# Nanobody substitutions against sarcosine oxidase subunit SoxG

Target, SoxG from Paracoccaceae: MSEREFQGYVTIRQQSDHSMFTLRASLASSKVKAVLKTCLNVAVPKRGTYAQTGETLLAWMSPDELLIMVPKDAGGAAFAALEQALDGLHYLLADVSDARSRFTIEGGSAREVVAKLAPMDVSAAQFGVGSFARTRFAQVTGAIFVEQEDRLSLICFRSVQDYVFALLCGAAKPGSEVSAQS

Starting nanobody, numbered sequentially along the chain: EVQLVESGGGLVQAGDSLRLSCTASGRTISDLVVAWFRQAPGKEREFVSVIAPLLGITDYADSVRGRFSISADSAKNTVYLQMNSLKPEDTAVYYCAVSEALYNYRSRNPSRYEHWGQGTQVTVSS

Predicted starting complex, target first:
């Protein structure tokens, strides 16, 4: 059970409401694009972004890799539909739900908390709603994306989830606020 | 936009058969999840049957399994619900519904279906 919460000057929550897959395939392929639209009803996102329909999203990882997130209760059906529709194409689809952990950072200072940990510009001007990027969080790698102006998601490997949670809680500790500009 | 028109409802006796049709426009049904729901007076809408033609999958609510059969005719862009051995308990307005995401083929939740027909009344007298 990995559903943790910390109430600092922003709220840190561990989320388990989605299944996560990785798809390695040619993202320029019209056949791959059609499969994703038919199975998930989501278009392939541009570099540095994610696309979303309802609770299902596709995030751009690299020119040939997507992260797919679907509601947890739909994970088995989504994986099966994708495998059947991708049959005959060149691809690798993996269910990484048990290998990844996701945290949300929610509050007016959510970007400040992330800025303490990641070596990237997470200001609203540079990293708006719909943005997705791979980055480092202190000593480990992961990804961050902006769900709403005051809500960001962080994804890391499950093997480092306790380290990442501790980092987030430390960065959000009450009284540790450093900026009013964001 | 997907538009759905149901037909084939009516008044029948217990034990009779009816065939409902749901004709779609705007999208081909071969790429969609198409389901039938029904709503009896004073009751909540309930799942009846689903077909996902691309996946070769059909499913049924337990209350109709063995009596109802769902099928698709891609040439007419139409889904059929064959209802045999009708009972008074089958009396309801029957709705055709569509989801544009194939992963919903196992979902019996009406909120997962984006497009709905106007419904067709089926009345089974005893």

All structures and effects on binding described here are computational predictions, with no measurements behind them.

## R112→H

R112, in the nanobody's CDR3, forms a salt bridge with D73 of the target. With histidine in its place, predicted affinity falls sharply, and the model can no longer position the nanobody reliably. Histidine is shorter than arginine and mostly uncharged at neutral pH, so it probably cannot maintain the ion pair. The starting sequence remains the working design.

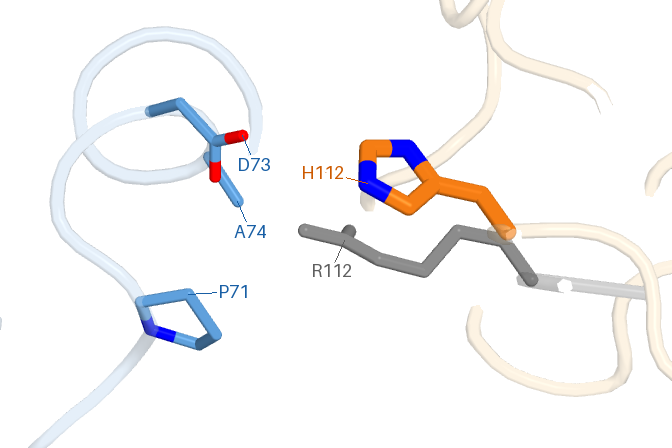
R112→H near target P71, D73 and A74, with the old side chain in gray, the new one in orange and target residues in blue. Only one of the repeated predictions is pictured each time, with dashes for its possible hydrogen bonds; some don't hold up in repeat predictions, and the text doesn't count them.

## E100→L / N109→R

Both substitutions are in CDR3. E100 only grazes target K37, T38 and N41, while N109 makes no lasting contact with SoxG. Together they raise predicted affinity, and this variant becomes the working design.

L100 rests against target N41, and R109 forms a salt bridge with target D73, the partner of R112. Leucine may help by sparing the interface a poorly paired carboxylate, and arginine by bringing more positive charge to an acidic site. Neither is tested alone, so the gain belongs to the pair.

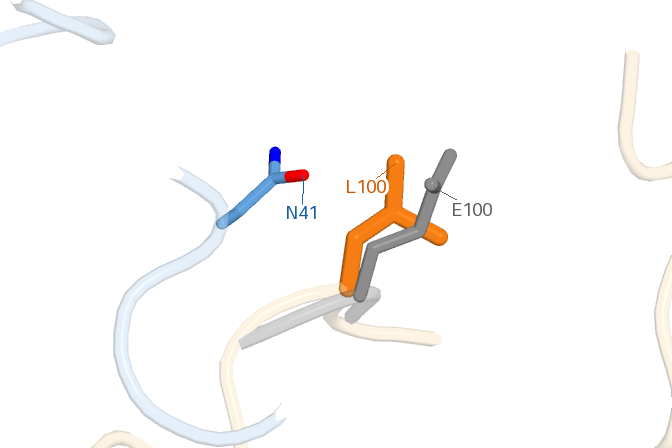
The E100→L substitution beside target N41.

## Y105→K

The CDR3 residue Y105 lies against A77 on a target helix. Lysine here is predicted to be severely damaging, and no dependable binding geometry emerges. The helix presents small alanine side chains, which a flat aromatic ring can cover well. A thin, charged chain likely makes a poor replacement for that ring, and Y105 stays.

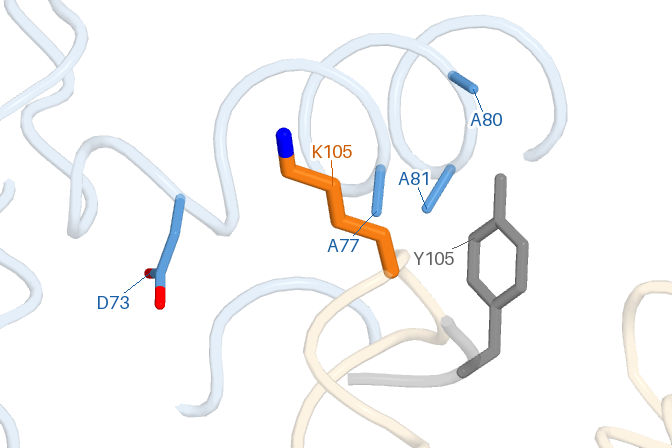
Y105→K overlaid on the working design's pose, with target D73, A77, A80 and A81.

## L55→M

In CDR2, L55 packs against target A81 and Q84, and its backbone hydrogen-bonds to Q84. The change to methionine is predicted to be advantageous and is carried forward.

M55 keeps the packing on both residues, while the backbone hydrogen bond to Q84 now comes from neighboring L54. In CDR3, L102 picks up a contact with target A81, and R106 loses one with target A77. Methionine is nonpolar like leucine but unbranched and more flexible, which may let both loops settle better along the helix.

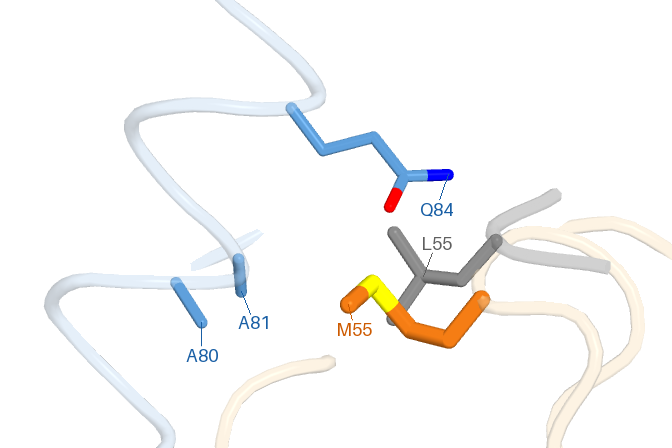
L55→M with target A80, A81 and Q84.

## D31→E

D31 in CDR1 brushes target T38. Lengthening it to glutamate leaves predicted affinity essentially unchanged. E31 has the same charge and the same marginal contact, so the extra reach apparently finds no useful partner. The working design keeps D31.

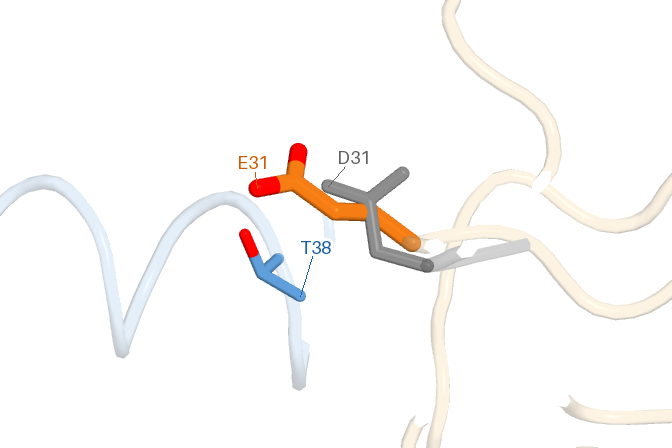
D31→E next to target T38.

## Y105→I

This variant replaces the CDR3 tyrosine that covers target A77 with an aliphatic residue. Predicted affinity drops steeply, and the placement of the nanobody becomes uncertain. Isoleucine is hydrophobic, but it is short and branched close to the backbone. Taken with the lysine result, this suggests that the site depends on tyrosine's shape, and that being nonpolar is not enough. The substitution is not kept.

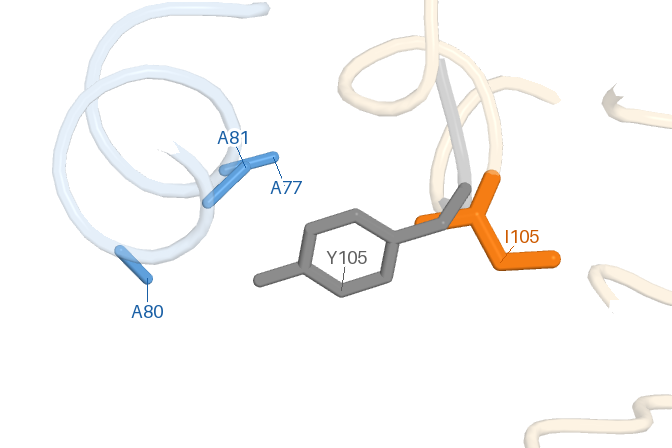
Y105→I with target A77, A80 and A81.

## Y103→M

Y103 in CDR3 sits among target L40, T56, P71, A74 and A78. It also hydrogen-bonds to target T56, and its backbone pairs with that of target C39. Predicted affinity rises with methionine, which joins the working design.

M103 preserves the backbone bond to C39 and the packing on L40, T56 and A78, and it newly reaches target V70. It gives up P71, A74 and the hydrogen bond to T56, and the binder's L102 no longer touches target A81. A flexible nonpolar chain seems to fit this largely hydrophobic pocket well enough to outweigh those losses.

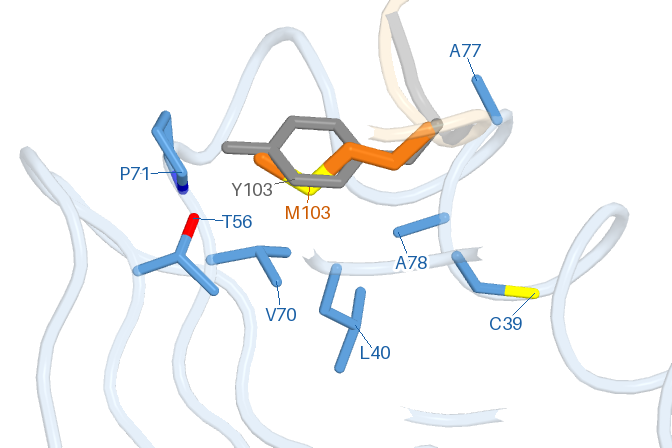
Y103→M among target C39, L40, T56, V70, P71, A77 and A78.

## V34→I

V34, in CDR1, has no persistent contact with the target. Isoleucine is predicted to be tolerated, with no clear gain or loss. I34 also stays clear of SoxG, and the nanobody presumably absorbs the extra carbon without disturbing its binding loops. V34 is retained.

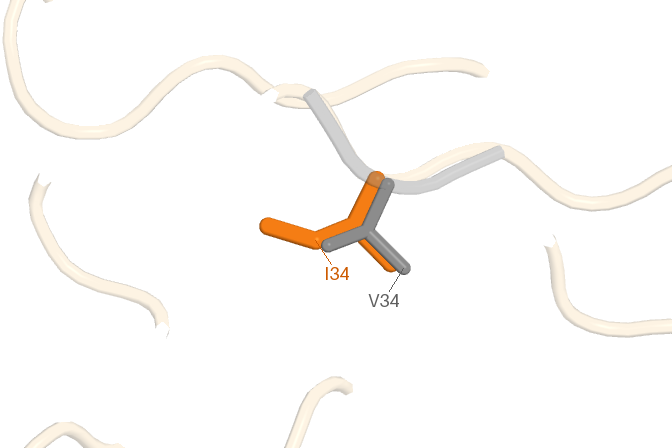
V34→I, with no target residue close enough to be drawn.

## Y105→W / R106→Y

Of these adjacent CDR3 residues, Y105 packs on target A77, and R106 has no stable target contact in the working design. The double substitution is predicted to be highly damaging, leaving no well-defined complex, and it is set aside.

Tryptophan keeps an aromatic face but may be too bulky against the helix, while tyrosine at 106 removes a charge and could reshape the loop. Either could be responsible. The result agrees with a narrow preference for Y105 but does not establish that tryptophan alone is harmful.

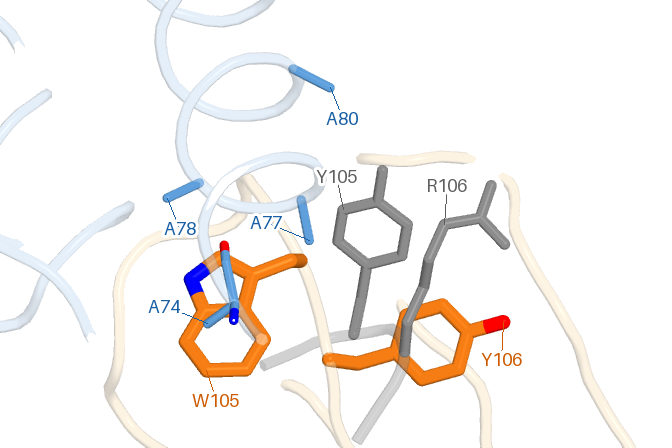
Y105→W / R106→Y overlaid on the working design's pose, with target A74, A77, A78 and A80.

## V33→L

The CDR1 residue V33 makes no regular contact with SoxG. Leucine brings a large fall in predicted affinity, and the model finds no convincing way to dock the variant. Target contacts do not explain this. One possibility is that V33 supports the neighboring loops from within the nanobody and that a longer side chain displaces them. Valine stays.

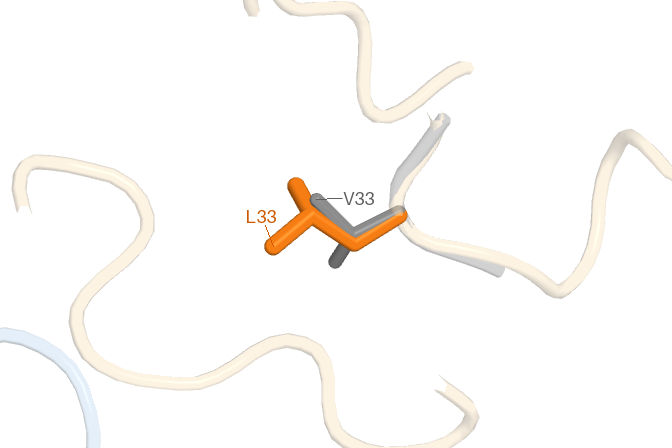
V33→L overlaid on the working design's pose, with no target residue near enough to show.

## S30→E

S30 is another CDR1 residue without a sustained target contact. Predicted affinity holds roughly steady when it becomes glutamate. E30 does not engage SoxG either, so its charge probably faces solvent. The working design continues with S30.

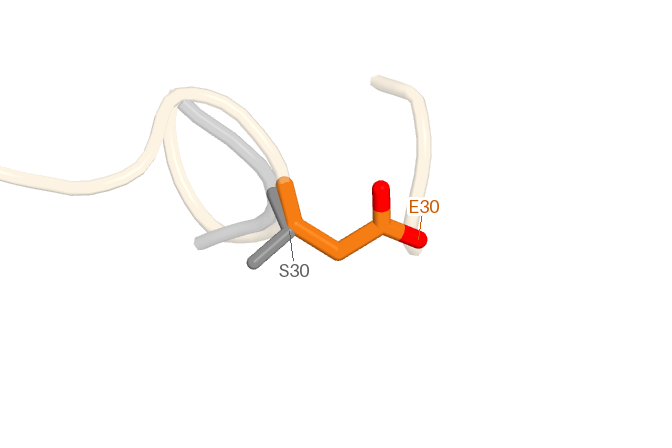
S30→E, with no target residue within drawing range.

## M55→R

M55 in CDR2 leans on target A81 and Q84. With arginine there, predicted affinity falls a long way and the binding mode is no longer well defined. Leucine and methionine both offer an uncharged, nonpolar surface to this part of the helix. Arginine likely pushes a bulky charged group against it, with no acidic partner among those residues. M55 is kept.

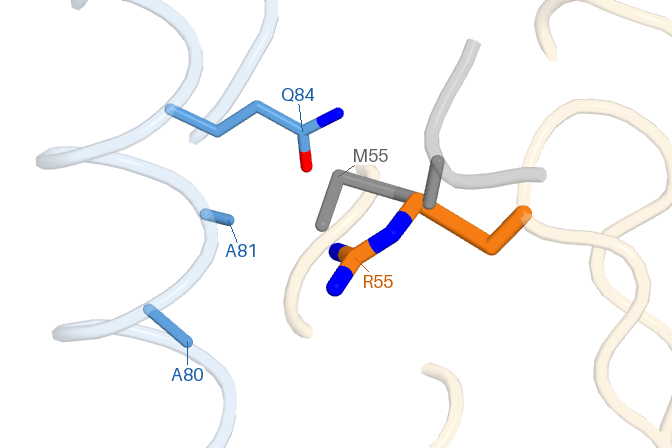
M55→R with target A80, A81 and Q84.

## M103→W

M103 in CDR3 occupies the pocket lined by target L40, T56, V70 and A78, with its backbone bonded to target C39. Tryptophan is predicted to be very damaging, and the resulting complex is too uncertain to read contacts from. Since the pocket accepts tyrosine and prefers methionine, the wide, rigid indole probably exceeds the available space. Methionine remains in place.

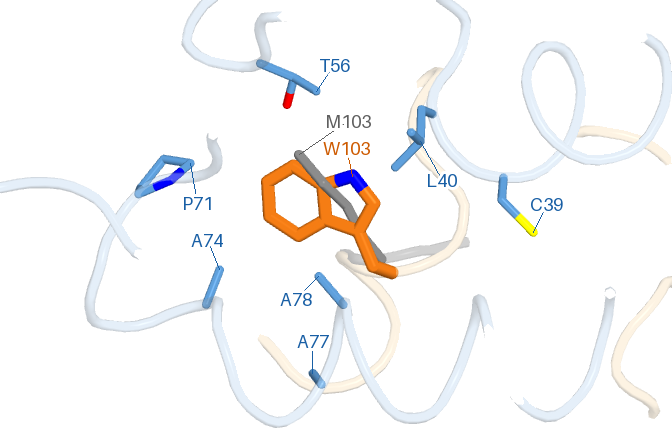
M103→W among target C39, L40, T56, P71, A74, A77 and A78.

## A101→M

The small CDR3 residue A101 touches target L40. Replacing it with methionine lowers predicted affinity substantially, so A101 stays.

The variant still docks: M101 packs on target L40 and N41, and L102 regains target A81. However, L100 loses its contact with N41, and M103 loses its contact with target T56. The larger side chain appears to crowd out its neighbor and shift the residue in the pocket. New contacts at the substituted position can thus accompany a worse fit for the loop as a whole.

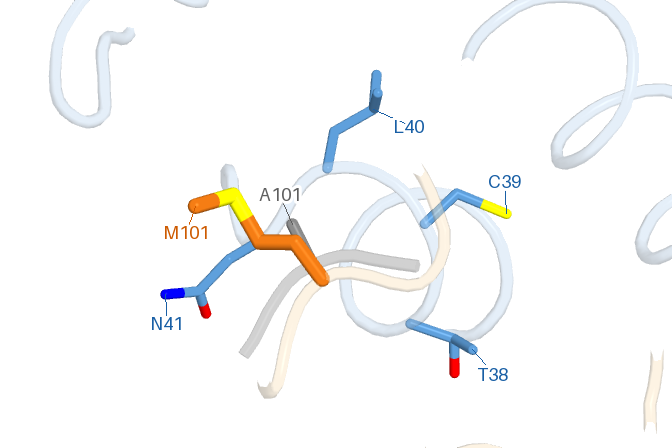
A101→M with target T38, C39, L40 and N41.

## S30→E / V33→L

This variant combines two CDR1 substitutions at positions that have no consistent contact with the target. Predicted affinity falls heavily, and the nanobody again lacks a reliable placement. S30→E alone is about neutral and V33→L alone causes a similar loss, so leucine is the likely cause and glutamate does not rescue it. Neither is adopted.

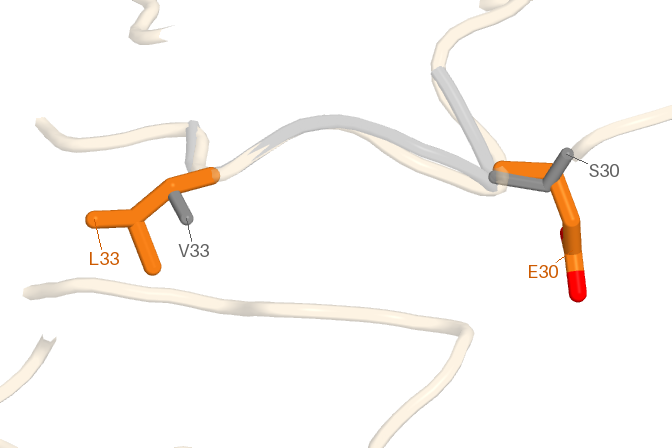
S30→E / V33→L overlaid on the working design's pose, with no target residue close enough to appear.

## What SoxG wants from a binder

The best design carries L55→M / E100→L / Y103→M / N109→R. Its predicted affinity is far above that of the starting nanobody, although confidence in the modelled interface is only moderate.

Final sequence: EVQLVESGGGLVQAGDSLRLSCTASGRTISDLVVAWFRQAPGKEREFVSVIAPLMGITDYADSVRGRFSISADSAKNTVYLQMNSLKPEDTAVYYCAVSLALMNYRSRRPSRYEHWGQGTQVTVSS

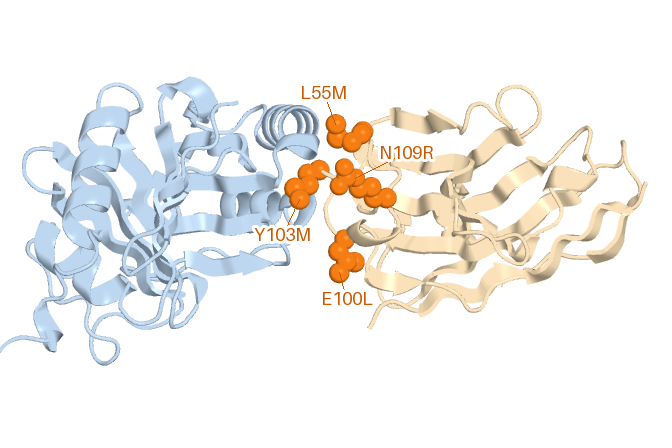
The final complex, with SoxG in pale blue, the nanobody in pale orange and side chains that differ from the start as orange spheres.

CDR3 carries most of the modelled interface. The backbone of L102 hydrogen-bonds to that of target T38 and C39, and M103 also bonds to C39 while its side chain fills the pocket formed by target L40, T56, V70 and A78. The predictions favor flexible, nonpolar methionine there over tyrosine, and strongly disfavor tryptophan. They also favor a small alanine at 101 against target L40, and tyrosine at 105 over target A77, where neither lysine nor isoleucine can stand in.

Target D73 pairs with both R109 and R112, and the predictions favor keeping arginine's charge and reach at 112, where it also packs on target P71. R109 and L100, which rests on target N41, are supported only as a pair. In CDR2, the preference is for an uncharged, flexible residue at 55 against target A81 and Q84, alongside the backbone bond from L54 to Q84.

The predictions argue against extra bulk at 101, a very large ring at 103, arginine at 55 and histidine at 112. The substitutions tried at binder positions 30, 31 and 34 make little difference, but V33 is best left alone even though it has no lasting contact with the target.